The starting design was a nanobody against the ribonuclease VapC from Pseudomonadota. It sat on a largely helical surface, using CDR2, CDR3 and part of its framework.

Target: MRADAFVDTNILLYAISTAPEEAARKQRAREILAQPDWGLSIQVLQEFYVNATRPPQPAMRHEDAEAAIRQLLLRPVADNNAALLLDALRLKARYQLSYWDAAIVAAAVQLGASVLYSEDLQDGQEIEGVTVVNPFPKA

Starting nanobody: QVQLVESGGGLVQSGDSLRLSCTASGRDFSNFAMGWYRQAPGKRRELVADIFGDGRTDYADSVKGRFTISRDNTKDTVYLQMNSLKPEDTAVYYCNAFDMRSFNDYWGKGTQVTVSS

A model of the two together, with the target as the first chain:
Amino acid sequence: MRADAFVDTNILLYAISTAPEEAARKQRAREILAQPDWGLSIQVLQEFYVNATRPPQPAMRHEDAEAAIRQLLLRPVADNNAALLLDALRLKARYQLSYWDAAIVAAAVQLGASVLYSEDLQDGQEIEGVTVVNPFPKA
Amino acid sequence: QVQLVESGGGLVQSGDSLRLSCTASGRDFSNFAMGWYRQAPGKRRELVADIFGDGRTDYADSVKGRFTISRDNTKDTVYLQMNSLKPEDTAVYYCNAFDMRSFNDYWGKGTQVTVSS
């Protein structure tokens, strides 16, 4: 299943943030998510669940986070399988990434995305047809 | 389908108050964050205030202490009480509903607020 853009976990987390210092990032994240053709991966969904339900002040109860994940699974989702693992290992070695960063990039490549929205990866880096875009202004 | 209808805009003088209302219909809004954005001519639309289904709120720095967002879930209505209005608050104010499960947005048509000096 194909997507034009790939969203990293923080995009989802900013969209639901109640932190006052994150209001501008919340607005920008919601603008990105208003686009019709974005996808994600199982890793992103897992990270979203863990962070959205993290005590002591979770953004979502377990039941709400599960319901959100069931809806997000209707989008293009890169599966977490052996093929993704091997692609991530190749990208980690070639581009000197951490494994978890390489797995995010591998997922974006497998979906055929041209853009990967990520706060944590190097802005402007191009990897196998995917351009990393940090959509947030520097603090 | 989802409909958001704003009301309460108008022309007021600096220092006055206005109360905006937005009534949502077309589905269950219990899992939505409801809010207000504004757009002045030549400027980007900006978040003014946001309120979650559990009552947690968020405000733009420029309106803290002057504006209050509130929500009546029995009427699916969100309110923006705007006190101590300034000419820089002049904008079209848009109601927004953000579905916390699908991550989809819905927007009202907007209501004009004009604050004269």

Numbering is sequential along each chain, without antibody-specific conventions. In CDR3, F103 lay among nonpolar target side chains, with F98, M100 and R101 also in contact. CDR2 residues D50 and D58 paired with basic target residues, while framework residues Y37, R45 and L47 met target Q27. All structures and binding outcomes here were computed, and none was measured. Each trial mutated the template, meaning the best nanobody so far, and was compared with it.

Trial 1 made F52M in CDR2, where the phenylalanine had rested against target I16 and T18. The mutation was predicted to destabilize the complex greatly and was dropped. No reliable pose emerged, so one can only infer that flexible methionine was a poor substitute for the ring in this template.

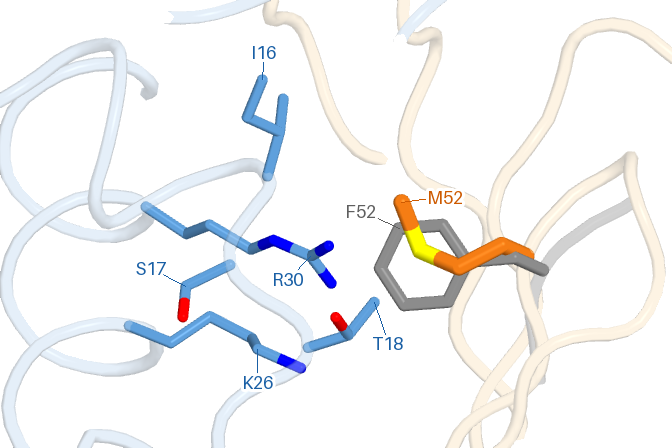
F52M near target I16, T18, K26 and R30, with the old side chain gray, the new one orange and target residues blue. Each close-up shows one of several predicted models, with close polar atoms joined by dashes; only those that persist from model to model count as bonds in the text.

Trial 2 introduced D50E, replacing a CDR2 aspartate that formed salt bridges with target K26 and R30. Predicted binding was improved, and this became the template. Glutamate kept both bridges, perhaps reaching them more comfortably. Nearby, binder R56 moved its hydrogen bond from the backbone of target A59 to that of P58, while binder F52 and M100 lost target I16 and M60, respectively.

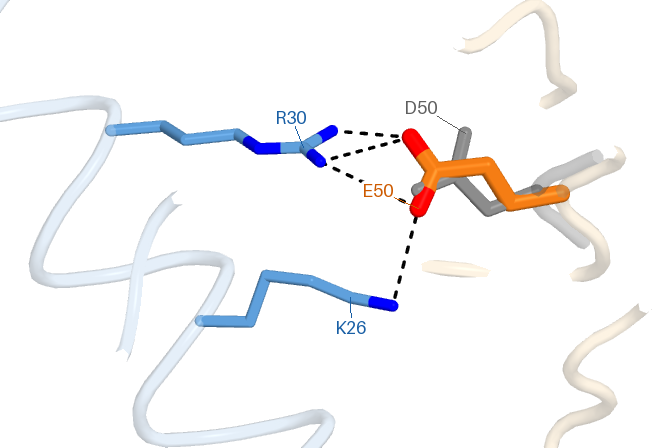
D50E with target K26 and R30.

Trial 3 combined R56W in CDR2 with M100E and R101V in CDR3. R56 had hydrogen-bonded to target T18 and the P58 backbone, M100 had touched target I16, and R101 had lain against target A67. The variant was expected to be a much weaker binder and was discarded. It had no dependable pose, and the loss could not be assigned to any single mutation.

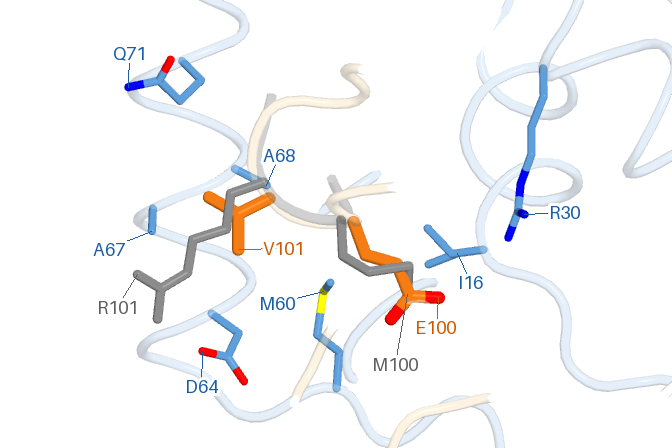
R101V and M100E near target I16, M60, D64 and A67.

Trial 4 tested F98D, at a CDR3 ring that lay against target A15 and R30. This was predicted to weaken binding sharply, so F98 stayed. The aspartate formed salt bridges with target K26 and R30, but the pose shifted: binder E50 lost its bridge to K26, and binder Y37 and R45 lost target Q27. The new charge pairs apparently could not make up for the missing ring and the disturbed contacts.

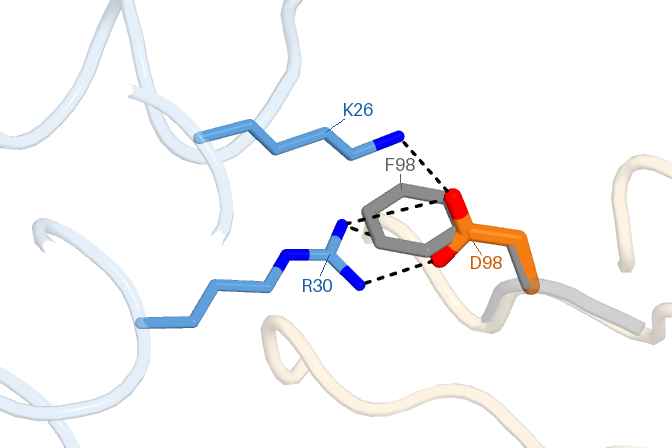
F98D with target K26 and R30, the old binder laid onto the new pose.

In trial 5, R101Y replaced an arginine that in this template touched only target A67. The change was predicted to stabilize the complex and was carried forward. Tyrosine hydrogen-bonded to target D64 and lay along D64, A67, A68 and Q71, although binder R56 lost its packing against target T18. A flat ring with a polar tip probably suited this helix, where small alanines leave room between polar residues.

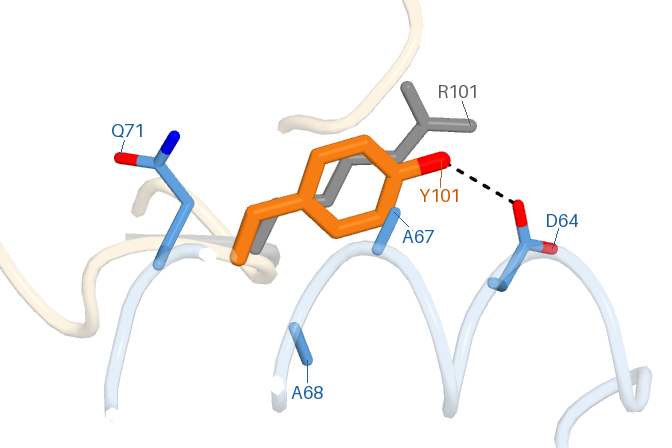
R101Y with target D64, A67, A68 and Q71.

Trial 6 changed the neighboring residue with M100R. The methionine had been in contact with target I16. Predicted binding was greatly reduced, and the template stood. Arginine instead touched target M60 and formed a salt bridge with D64, while binder Y101 lost target Q71. Nonpolar contact with I16 seemed to be worth more than the added charge pair.

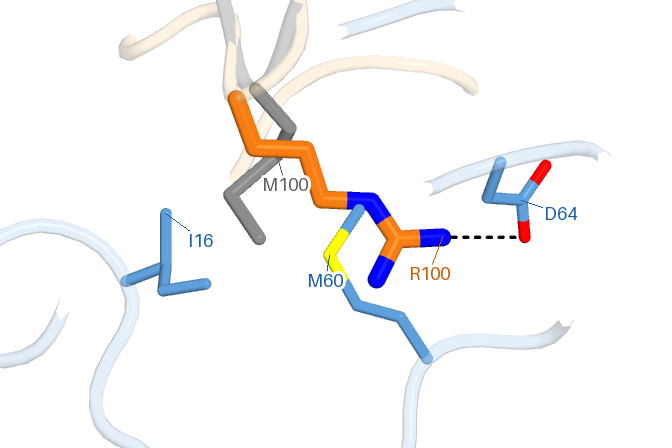
M100R with target I16, M60 and D64.

Trial 7 made F98V, again replacing the ring that covered target A15 and R30. The mutation was expected to hurt badly and was not kept. Valine only grazed R30, binder R44 lost a salt bridge with target E31, and binder F103 lost target F48. Being nonpolar was evidently not enough, suggesting that the position needed the ring's reach and breadth.

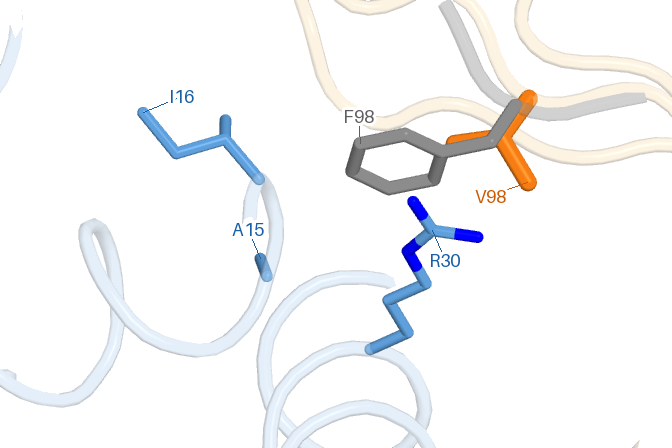
F98V near target A15, I16 and R30.

Trial 8 introduced F103K where the phenylalanine nestled among target L12, A15, I16, L33, F48 and L72. It was predicted to destabilize the complex severely and was rejected. The variant had no credible pose. Burying lysine in this hydrophobic pocket would probably cost its charge the surrounding water without supplying a partner.

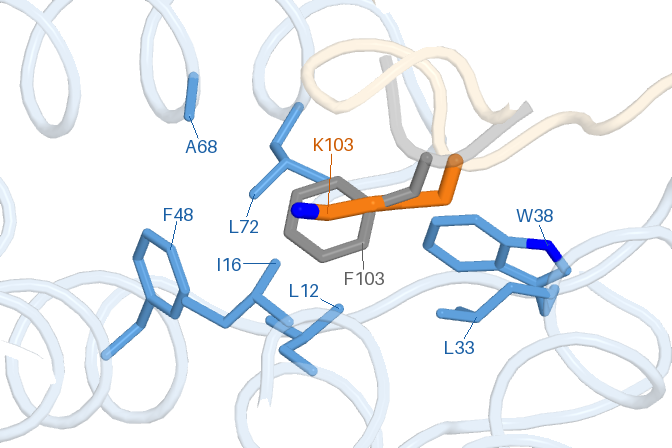
F103K near target L12, I16, L33, F48 and L72.

Trial 9 tried F52V, at a ring that now touched only target T18. Predicted binding was essentially unchanged, and the template kept F52. Valine scarcely reached T18, so the ring appeared dispensable here. The contacts did not explain why methionine had fared so differently, though that trial used an earlier template in which F52 also touched target I16.

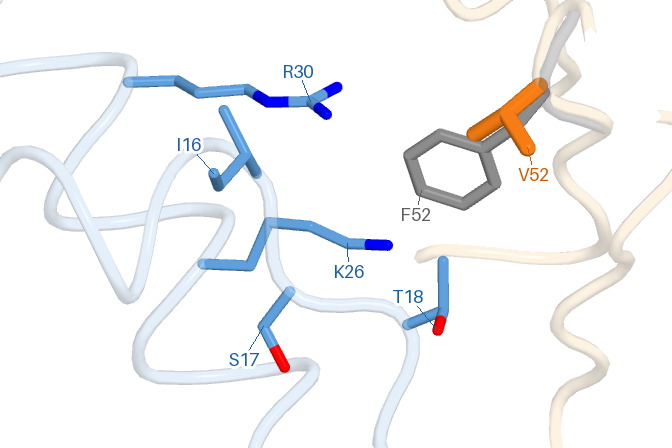
F52V near target I16, S17 and T18.

Trial 10 made Y101D, replacing the tyrosine that hydrogen-bonded to target D64 and lay along A67, A68 and Q71. The variant was expected to be a far weaker binder and was set aside. No trustworthy pose was found. Aspartate would remove the ring's packing and put a negative charge near target D64, either of which could have contributed.

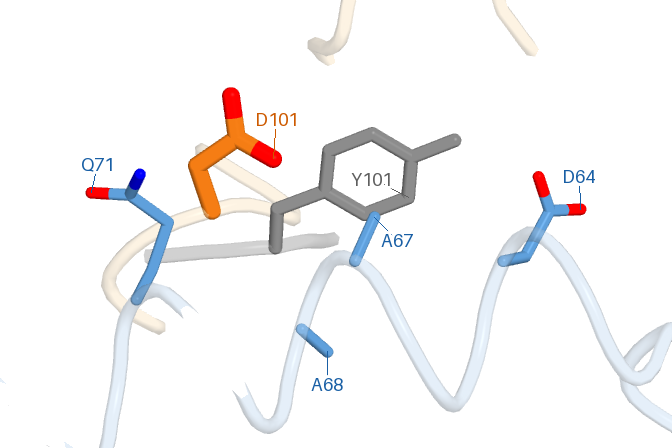
Y101D near target D64, A67, A68 and Q71.

In trial 11, E50H replaced the glutamate bridging target K26 and R30. This was predicted to weaken binding greatly, so E50 remained. The variant lacked a convincing pose. Histidine is mostly neutral and presumably could not stand in for an acid facing these positive charges.

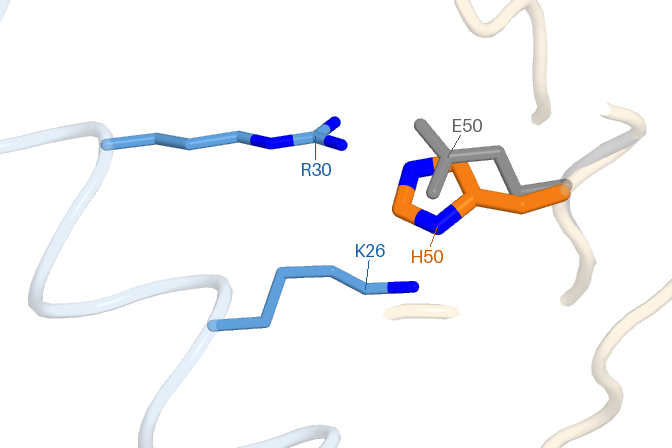
E50H near target K26 and R30, the variant laid onto the earlier design's pose.

Trial 12 tested F103Q, at the ring seated among target L12, A15, I16, L33, F48 and L72. Predicted binding was much reduced, and F103 was retained. Glutamine touched only L33. Even without a charge, a slender polar side chain seemed unable to fill the pocket.

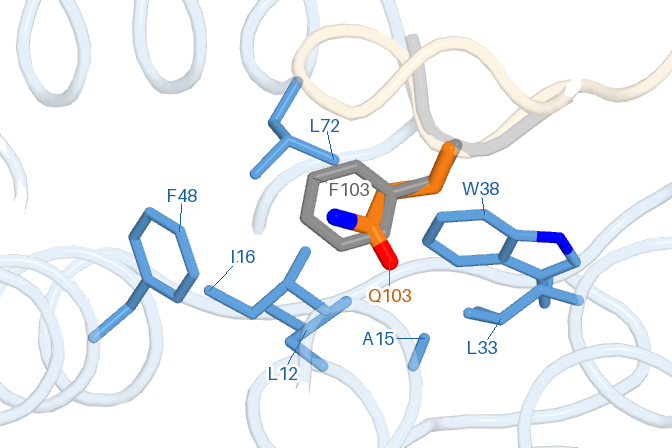
F103Q with target L12, I16, L33, F48 and L72.

Trial 13 introduced D58I in CDR2, where the aspartate had formed a salt bridge with target K26. The mutation was expected to help, and it joined the template. Isoleucine packed against target loop residues T18 and P20. Binder L47 gained contact with target A23, while binder Y101 lost target Q71. With binder E50 already pairing with K26, covering the loop was plausibly more useful than a second acid.

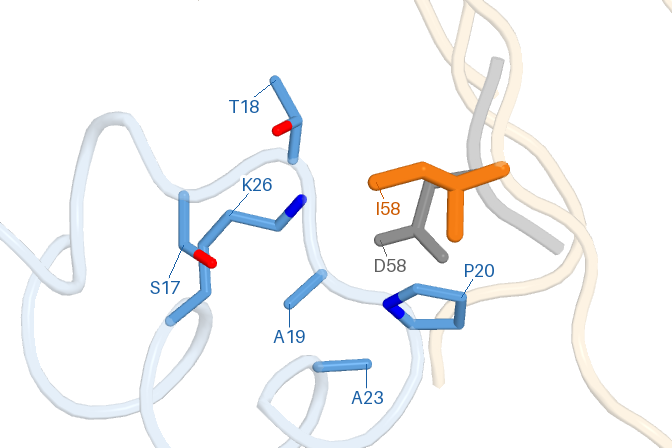
D58I with target T18, P20, A23 and K26.

Trial 14 made E50D, returning the residue that bridged target K26 and R30 to its starting identity. The reversal was predicted to destabilize the complex and was not adopted. Aspartate kept both bridges, and binder L47 and R56 even gained hydrogen bonds with target Q27 and T18, respectively. These contacts did not explain the decline, although it agreed with trial 2.

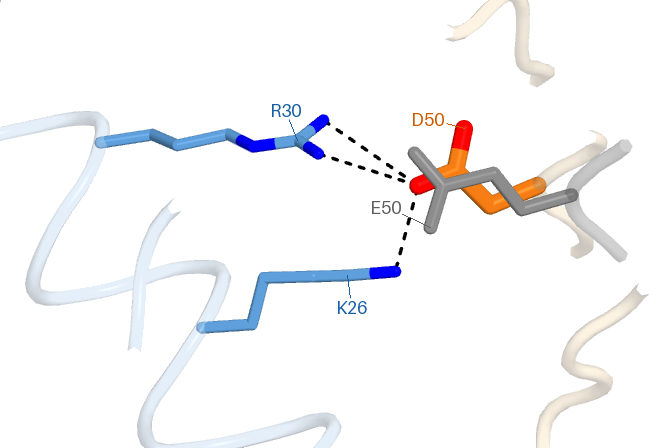
E50D with target K26 and R30.

Trial 15 tried Y59R, at a CDR2 tyrosine that only brushed target P20. Predicted binding stayed about the same, and the template was left alone. Arginine made equally little contact, suggesting that this position lay at the margin of the interface.

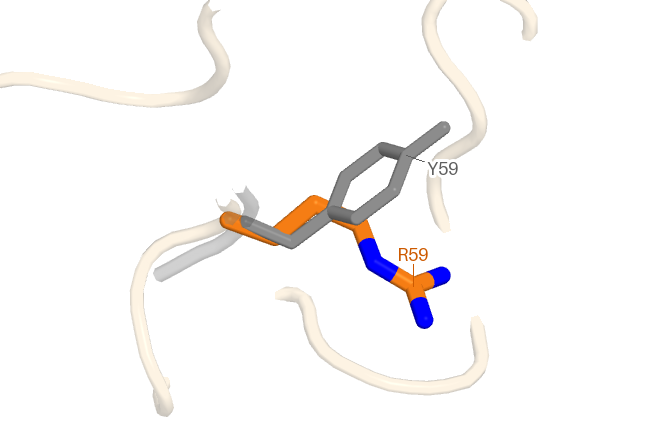
Y59R, with no target residue close enough to be drawn.

In trial 16, F103H replaced the ring surrounded by target L12, A15, I16, L33, F48 and L72. The change was expected to hurt and was dropped, though the penalty was smaller than for lysine or glutamine. Histidine kept most of the packing and hydrogen-bonded to the L12 backbone, but lost A15. Binder R56 and Y101 gained contacts, while binder L47 lost target A23. A ring probably preserved much of the fit, but the pocket seemed to prefer a larger, nonpolar one.

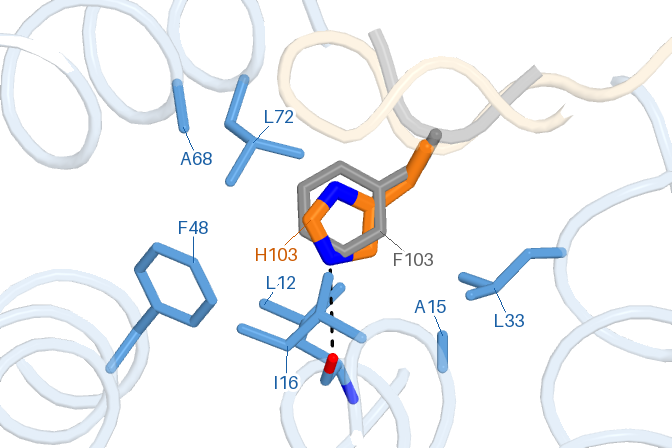
F103H with target L12, A15, I16, L33, F48 and L72.

Trial 17 repeated F98D on the updated template, where the ring still rested on target A15 and R30. Predicted binding was again greatly reduced, and F98 stayed. This time no reliable pose emerged, which supported the inference that an acid could not replace the ring's packing.

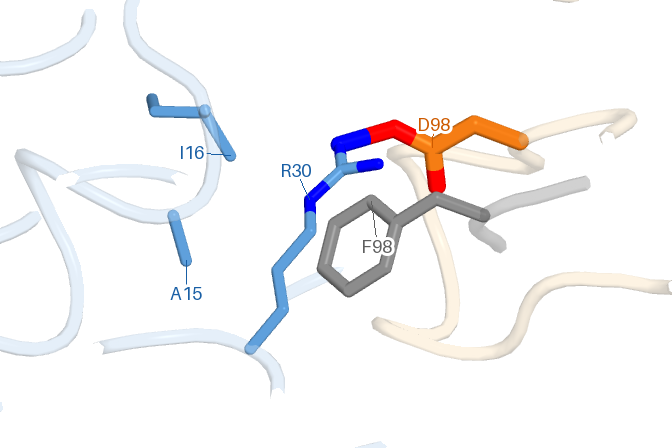
F98D near target A15, I16 and R30.

Trial 18 combined A33F in CDR1 with E50D and F52H. A33 had hardly reached target R30, E50 had bridged target K26 and R30, and F52 had touched target T18. Together they were predicted to strengthen binding, and all were kept. F33 packed against target I16, T18, K26 and R30, while D50 and H52 preserved their predecessors' contacts. Binder L47 and R56 gained hydrogen bonds with target Q27 and T18, respectively, and binder F103 lost target L33. The new ring may have filled a gap and changed which acid fitted best, since E50D alone had been unfavorable, but neither A33F nor F52H was tested separately.

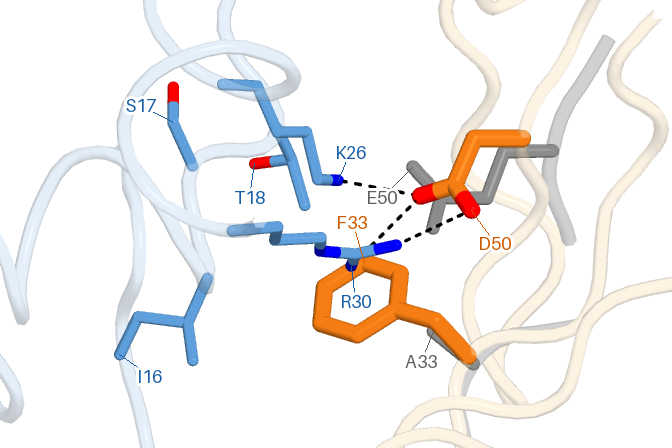
A33F and E50D with target I16, T18, K26 and R30.

The design from trial 18 was the best overall, differing from the start by A33F, F52H, D58I and R101Y. Its interface was modelled with confidence, and it was expected to be a much stronger binder than the starting nanobody.

Final nanobody: QVQLVESGGGLVQSGDSLRLSCTASGRDFSNFFMGWYRQAPGKRRELVADIHGDGRTIYADSVKGRFTISRDNTKDTVYLQMNSLKPEDTAVYYCNAFDMYSFNDYWGKGTQVTVSS

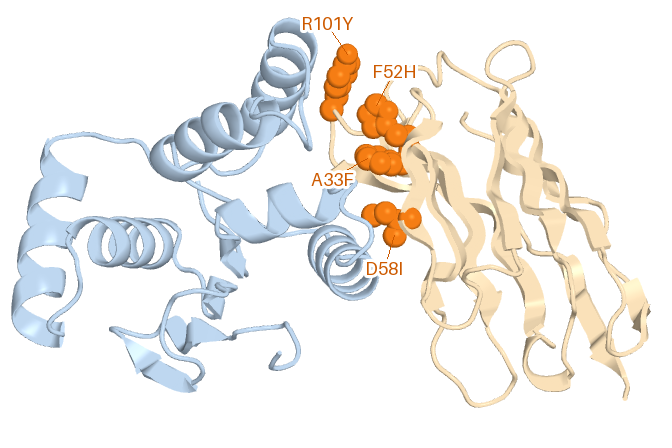
The final complex, with the target pale blue, the binder pale orange and side chains that differ from the start as orange spheres.

Against this target, the predictions favored phenylalanine at binder position 103, in the pocket around target L12, I16, F48 and L72, and at 98, over target A15 and R30. They favored tyrosine at 101 along the target helix bearing D64, methionine at 100 against target I16, and isoleucine at 58 on the target T18 loop. Position 50 called for an acid facing target K26 and R30: glutamate on its own, with aspartate accepted alongside F33 and H52. Framework contacts with target Q27 persisted in the final design, while position 59 tolerated change and 52 gave mixed results. The predictions argued against polar or charged residues at 103, small ones at 98, an acid at 101, and giving up nonpolar packing to gain a salt bridge.